The target is the HAT C-terminal dimerisation domain-containing protein of the fungus Rhizophagus irregularis, or possibly one domain of it. The site considered here is mostly helical, with a few loop residues, and mixes aromatic and aliphatic side chains with many acidic ones.

Target sequence: MDSEIRQKINREVRNNVLSEEFWEMANLITKFLEPMVVALKLFESDSSTLSTVYSNFKKLMNKVSEISCNFSDNIQQLIQKRWEYSYHPVMMVAYMLDPRFLEESKDADIEAIGYTEFTEFANKRFGREESIKLFAELVTFRQKNSPYDNETIWLSSSVLNSSIWWQTWPKSELQQLAIKILSILMSSAAAERKFSTFGFIHNKIRNRLQNDRVKKLVFIYGNLWIHKGV

The binder is a nanobody, numbered sequentially along its chain, and it starts as: QVQLQESGGGLVQAGGSLRLSCAASGNTFTRYAMGWYRQAPGKEREFVAAIYSSGTTYYADSVKGRFTISRDNAKNTVYLQMNSLKPEDTAVYYCASIRFFYWGQGTQVTVSS

Co-folded model of the target and the binder:
Amino acid sequence: MDSEIRQKINREVRNNVLSEEFWEMANLITKFLEPMVVALKLFESDSSTLSTVYSNFKKLMNKVSEISCNFSDNIQQLIQKRWEYSYHPVMMVAYMLDPRFLEESKDADIEAIGYTEFTEFANKRFGREESIKLFAELVTFRQKNSPYDNETIWLSSSVLNSSIWWQTWPKSELQQLAIKILSILMSSAAAERKFSTFGFIHNKIRNRLQNDRVKKLVFIYGNLWIHKGV
Amino acid sequence: QVQLQESGGGLVQAGGSLRLSCAASGNTFTRYAMGWYRQAPGKEREFVAAIYSSGTTYYADSVKGRFTISRDNAKNTVYLQMNSLKPEDTAVYYCASIRFFYWGQGTQVTVSS
Repeated sequence: MDSEIRQKINREVRNNVLSEEFWEMANLITKFLEPMVVALKLFESDSSTLSTVYSNFKKLMNKVSEISCNFSDNIQQLIQKRWEYSYHPVMMVAYMLDPRFLEESKDADIEAIGYTEFTEFANKRFGREESIKLFAELVTFRQKNSPYDNETIWLSSSVLNSSIWWQTWPKSELQQLAIKILSILMSSAAAERKFSTFGFIHNKIRNRLQNDRVKKLVFIYGNLWIHKGV
Repeated sequence: QVQLQESGGGLVQAGGSLRLSCAASGNTFTRYAMGWYRQAPGKEREFVAAIYSSGTTYYADSVKGRFTISRDNAKNTVYLQMNSLKPEDTAVYYCASIRFFYWGQGTQVTVSS
């Protein structure tokens, strides 16, 4: 039996535990992990949608960027790489259509990117003429201009599921798109239905990353970035 | 990791031209949809132009016909050619990866009357 190795291991562990620098690092890592754990719990909720996933990822990046330390950039890069692996344009489309996130998505950098991404998504899926019509309706919706000017309907966004909320407006192409996209769930029980829904989205417009996008969405849904066995 | 660096800003008289460049580090540039955004003092950041890997381009109404976005994938660079500049175009101009939240640090464009 090698007691010298055991003593060396025990001394190394004790020195780390007693180190003020160790506990400072543990505190900072905990501050990074806490918002990730919150986001992961949302991903496992039956009510988690693509728009909620997008919103919480943005909040996660914001919270991480507020932490001043030398390795904050490294953590942000790891989170950003996971996002690049997991991102699908339909997430931004859902975010732009969700009344719960309307005000937060009006931030100028987010809204500018959102309009750009929506236009590309719609153009690829429906062609140029239909995408112009959809974009015009999107702007009208986001500005709450007629027909989207019923204040009581807007107030109900805090209590109605966002897909159901969209059903309260007159039938339109944007409305039908919103109902479908906002009903996509991230829960494990909905994995096969998400493939069917993504099949609808993919059938008209394919790109060379289509299979990778489906795998990324299933990965977000079925497995956790940070914590094994969650 | 991807870093974006803008260049080519400066002072120019109204009616003049500038060409902005955005150099990207990293070997995956060809997969990025790239855009130019700008922020005037006291204003919110606004969209200027975007170019997707397909070559499809989009422009803000305020710059259509005056500005041209292009990309050179061999040089990992996105360009914004700005013609017929107006004092209203005065802003910090940012290059961005549209889908992946990479932003440049910005380059100042000032258009004097």

All structures and changes in binding described here are a computer model's predictions, not measurements. Each variant is compared with the reference, the best design so far. Initially that is the starting nanobody, which the model cannot place on the target with confidence.

The first variant has arginine in place of Tyr52 in the binder's CDR2 loop and tryptophan in place of Tyr102 in CDR3. Neither tyrosine has known contacts. The pair is computed to be unfavorable, and its placement is too uncertain to show why.

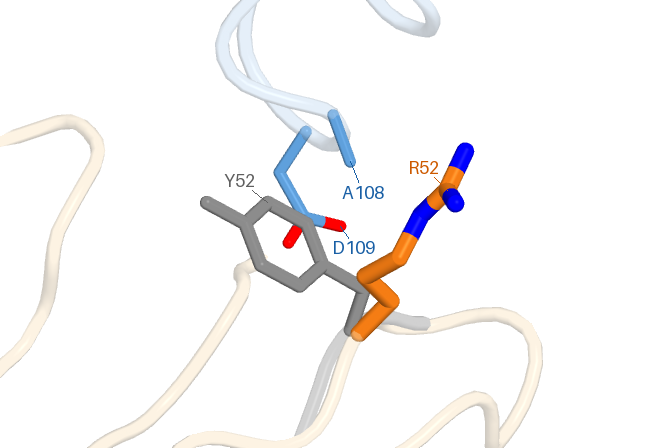
Arginine in place of Tyr52 near target Ala108 and Asp109, with the old side chain gray, the new one orange and target residues blue. Dashes in these pictures mark polar contacts in a single prediction; a bond that most other predictions lack is treated as absent in the text.

In CDR1, phenylalanine in place of Tyr32 comes with serine in place of Ala33, again with no established partners. This variant is expected to be a weaker binder. One hydroxyl is removed and another added, but no reliable pose emerges to interpret either change.

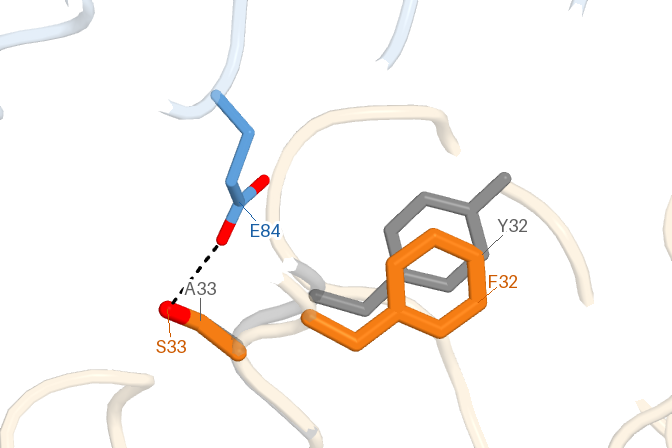
Phenylalanine in place of Tyr32 and serine in place of Ala33, with target Glu84.

Glycine in place of Ser54 in CDR2 is paired with isoleucine in place of Phe100 in CDR3. Together they are computed to be unfavorable. The nanobody remains unplaced, and the two effects cannot be separated.

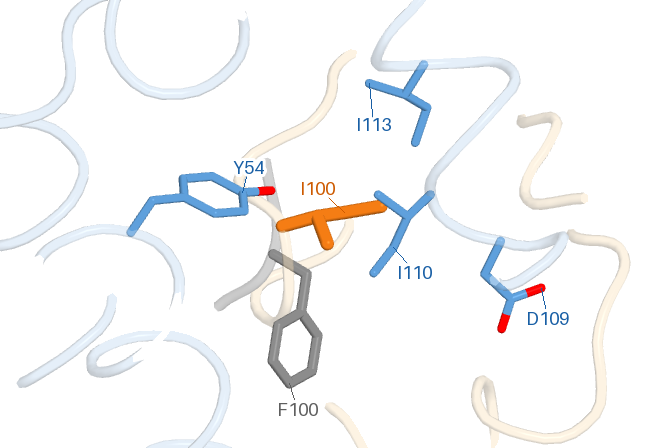
Isoleucine in place of Phe100, with target Tyr54, Asp109, Ile110 and Ile113.

Another variant carries isoleucine in place of Thr56 in CDR2 and proline in place of Arg99 in CDR3, making two polar positions nonpolar. Weaker binding is expected, still without trustworthy contacts to explain it.

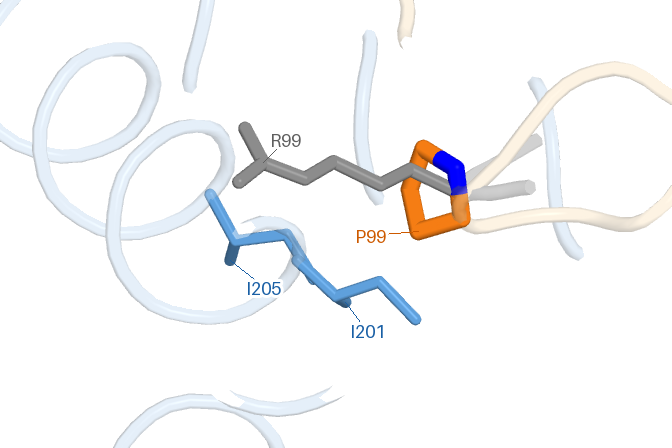
Proline in place of Arg99, with target Ile201 and Ile205.

Isoleucine in place of Arg99, tested alone, exchanges a long, charged side chain for a branched hydrocarbon. The mutation is computed to be unfavorable and leaves the binding mode unresolved.

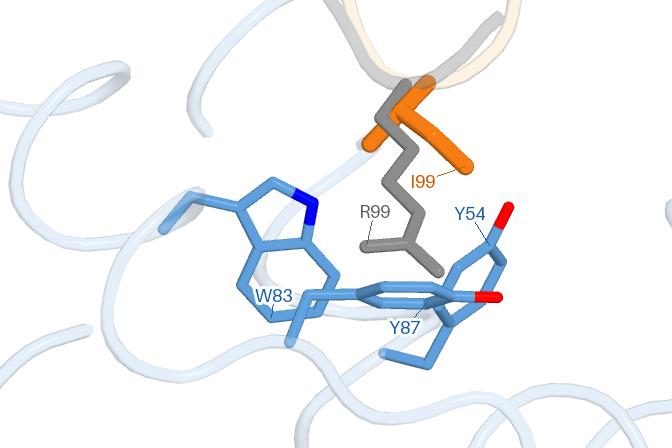
Isoleucine in place of Arg99, with target Tyr54, Trp83 and Tyr87.

The opposite exchange is made next door, with arginine in place of Ile98. The result is expected to be a weaker binder, also without a dependable pose. The starting nanobody remains the reference.

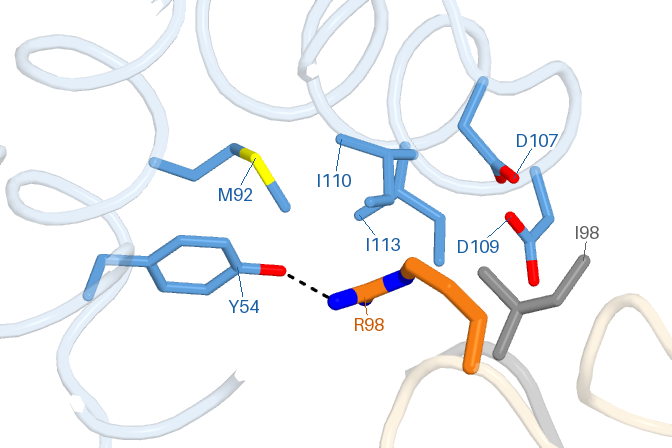
Arginine in place of Ile98, with target residues including Met92, Asp109, Ile110 and Ile113.

Serine in place of Tyr52 and glycine in place of Ser54 shrink two CDR2 residues whose contacts are unknown. This variant is expected to be a stronger binder and becomes the reference. It also settles into a confident pose, in which Ser52 rests against the target's Glu120 and hydrogen-bonds to it, while Gly54 just grazes the same residue. Smaller side chains may let the loop come close enough for a short hydroxyl to reach the carboxylate, although neither mutation can be credited alone.

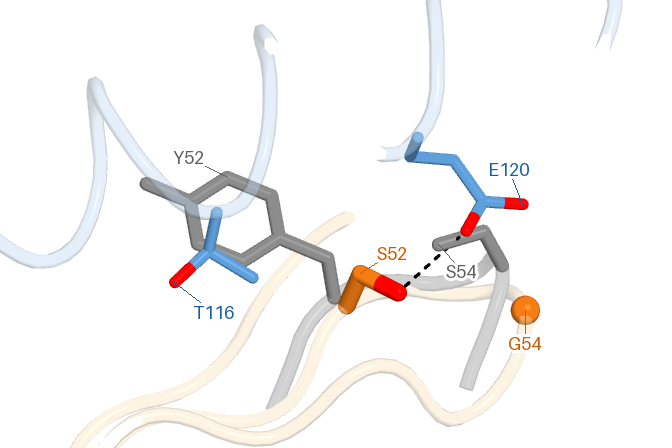
Serine in place of Tyr52 and glycine in place of Ser54, with target Thr116 and Glu120.

Next come glycine in place of Ala50 in CDR2 and leucine in place of Ile98. In the reference, Ala50 brushes the target's Ile113 and Thr116, and Ile98 sits against its Met92, Ile110 and Ile113. The pair is computed to be strongly unfavorable, and the model can no longer place the nanobody. Leucine branches farther from the backbone than isoleucine and may fit this hydrophobic patch poorly, or glycine may loosen the base of CDR2.

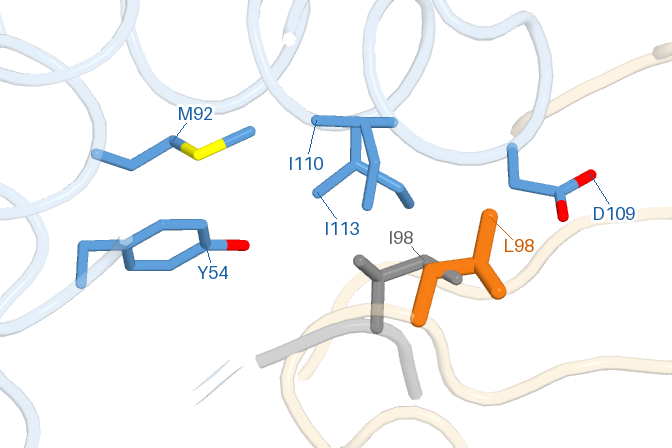
Leucine in place of Ile98, with target Tyr54, Met92, Asp109, Ile110 and Ile113.

Alanine in place of Tyr58 removes a CDR2 ring that lies against the target's Ala112. Binding is expected to be weaker, and the pose becomes uncertain. A small target residue like alanine leaves room for a broad ring to cover the helix, which a methyl group probably cannot do.

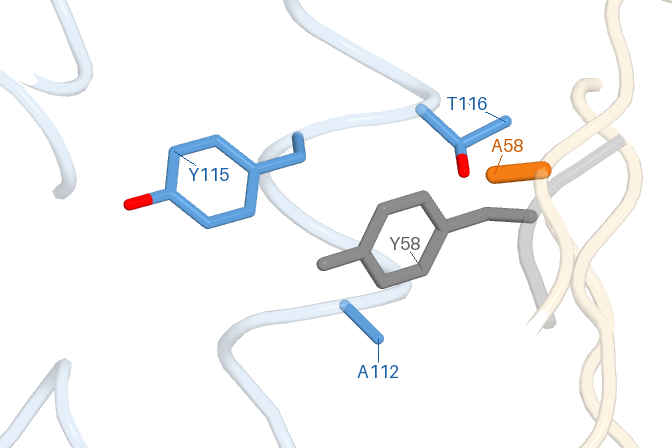
Alanine in place of Tyr58, with target Ala112, Tyr115 and Thr116.

Phenylalanine in place of Tyr32 now appears by itself, at a position that touches the target's Tyr87 and Pro89. It is computed to be favorable and is carried into the reference. The pose shifts, and Phe32 lies against Glu84 and Tyr87. Nearby, the binder's Thr28 meets Glu84, and its Arg31 hydrogen-bonds to the target backbone at Glu84 and Tyr87, while CDR3 gives up some packing. Dropping the hydroxyl may let CDR1 sit closer. The earlier variant with this mutation also had Ser33 and the original CDR2, so the benefit may depend on context.

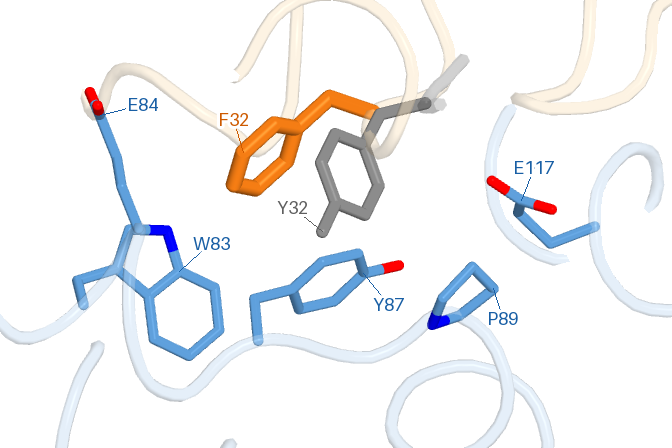
Phenylalanine in place of Tyr32, with target Trp83, Glu84, Tyr87, Pro89 and Glu117.

Arginine in place of Gly54 puts a long, positive side chain where the binder only skims the target's Glu120. This variant is expected to be a much weaker binder, and it has no convincing pose. Despite the prospect of a salt bridge, the loop may lack room for arginine or need a backbone shape that glycine adopts more easily.

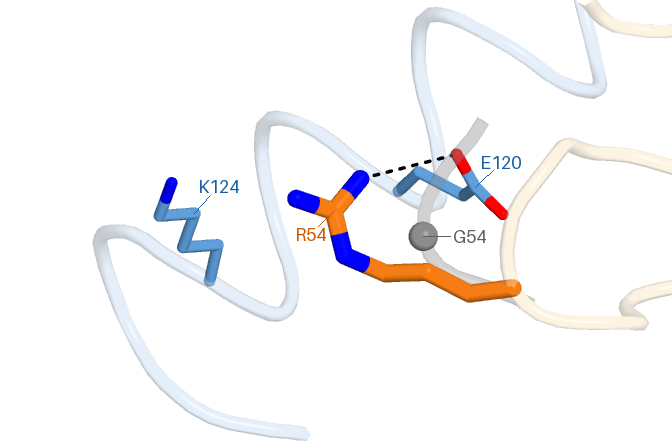
Arginine in place of Gly54, with target Glu120 and Lys124.

Proline in place of Arg99 is then combined with isoleucine in place of Phe100. Arg99 forms a salt bridge with the target's Glu84 and a backbone hydrogen bond to Gln80, whereas Phe100 makes only glancing contact with those two. The combination is computed to be strongly favorable and becomes the reference.

The pose moves again. Pro99 nestles against the target's Tyr87 and Ile113, with a backbone hydrogen bond to Trp83. Ile100 lies on Trp83 and Glu84 and takes over the backbone bond to Gln80. The binder's Ile98 gains packing against Asp109 and Ile110, and its Phe101 reaches Phe57, though CDR1 and CDR2 lose some contacts. Proline may hold CDR3 in a shape that buries enough nonpolar surface to outweigh the lost salt bridge. Both mutations appeared separately in unfavorable pairs on the starting nanobody, so they may need each other or the intervening changes.

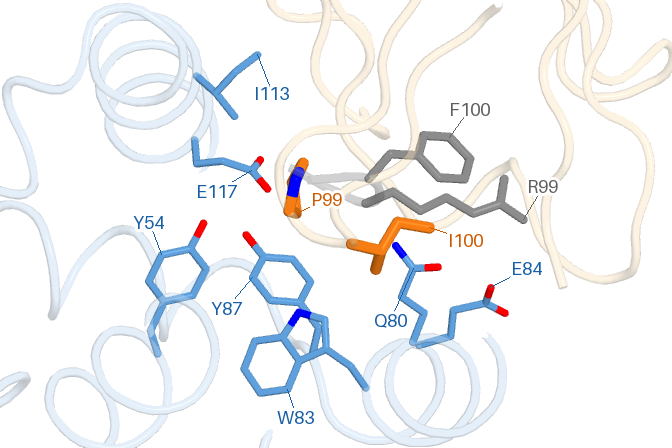
Proline in place of Arg99 and isoleucine in place of Phe100, with target residues including Gln80, Trp83, Glu84, Tyr87 and Ile113.

Tyrosine in place of Ser52 is joined by leucine in place of Ile98. The serine hydrogen-bonds to the target's Glu120, and the isoleucine fits against Asp109, Ile110 and Ile113. A much weaker binder is expected, and the pose is no longer reliable. Tyrosine may crowd the helix and leucine may misfit its patch. Leucine here has now accompanied two large predicted losses, but never on its own.

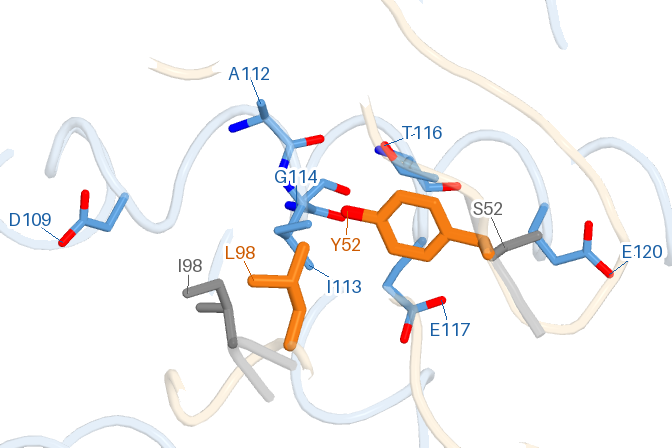
Tyrosine in place of Ser52 and leucine in place of Ile98, with target residues including Asp109, Ile113, Thr116 and Glu120.

Glutamate in place of Gly55, a CDR2 residue at the fringe of the target's Glu120, comes with threonine in place of Ile98, which covers Asp109, Ile110 and Ile113. These mutations are computed to be unfavorable. Glu55 stays in marginal contact with Glu120. Thr98 keeps Ile113 and gains Tyr87 but leaves Asp109 and Ile110, and the binder's Pro99 trades its previous contacts for packing on Trp83. A smaller, more polar residue may fill the patch less well, and the two glutamates may repel each other.

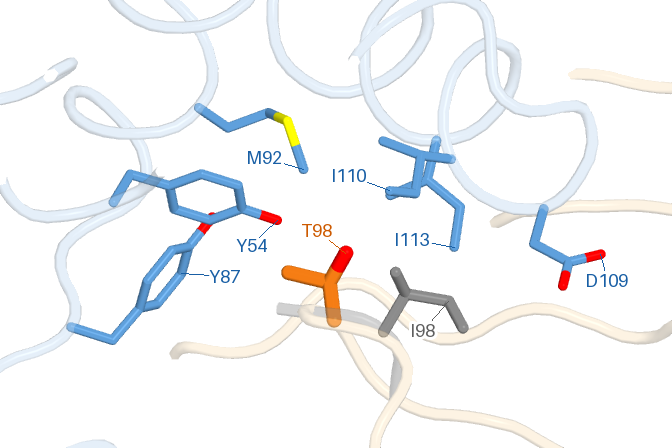
Threonine in place of Ile98, with target residues including Tyr87, Asp109, Ile110 and Ile113.

Isoleucine in place of Thr56 alters a residue that lies against the target's Thr119 and Glu120 and hydrogen-bonds to the latter. The mutation is computed to be about neutral, so the reference stands. Ile56 keeps both packing partners without the hydrogen bond, and a few contacts change elsewhere. A side chain branched close to the backbone may matter more here than the hydroxyl.

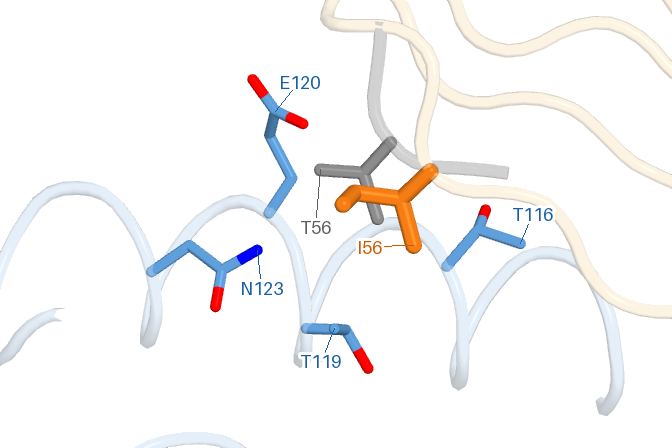
Isoleucine in place of Thr56, with target Thr116, Thr119, Glu120 and Asn123.

The best design overall carries Phe32, Ser52, Gly54, Pro99 and Ile100. It has a confidently modelled interface and is expected to be a much stronger binder than the starting nanobody.

Final sequence: QVQLQESGGGLVQAGGSLRLSCAASGNTFTRFAMGWYRQAPGKEREFVAAISSGGTTYYADSVKGRFTISRDNAKNTVYLQMNSLKPEDTAVYYCASIPIFYWGQGTQVTVSS

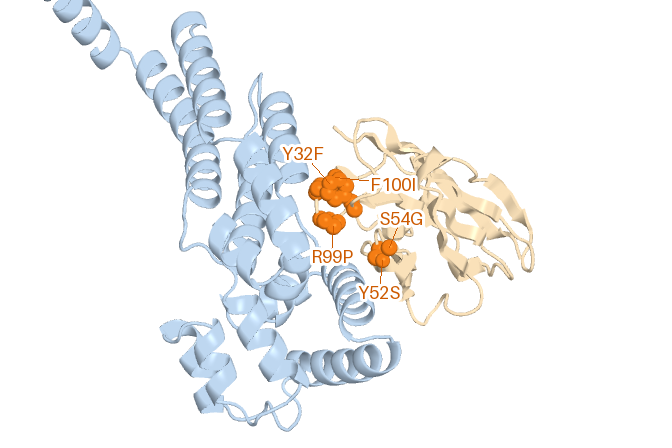
The final complex, with the target pale blue, the binder pale orange and the side chains that differ from the start as orange spheres.

Against this target, the predictions favor a largely nonpolar CDR3. The binder's Ile98 covers the target's Ile110 and Ile113, its Pro99 and Ile100 fit against Trp83, Tyr87 and Ile113, and their backbone supplies hydrogen bonds. Phe101, never varied, extends this surface to the target's Phe57, Lys58 and Met61. Aromatic rings are favored on either side, with Phe32 against the target's Glu84 and Tyr87, and Tyr58 against its Ala112 and Tyr115. Near the target's Glu120, the preference is for small residues, Ser52 and Gly54, while position 56 accepts threonine or isoleucine. The untested framework residues Tyr37, Arg45 and Trp103 surround the target's Asp109, with Arg45 forming a salt bridge.

The predictions argue against bulk at binder positions 52 and 54, trimming Tyr58 to alanine, replacing Ile98 and, less certainly, an acid at position 55. Although the site is rich in acids, no variant that adds arginine is computed to be favorable, so close fit appears a better guide here than opposite charge.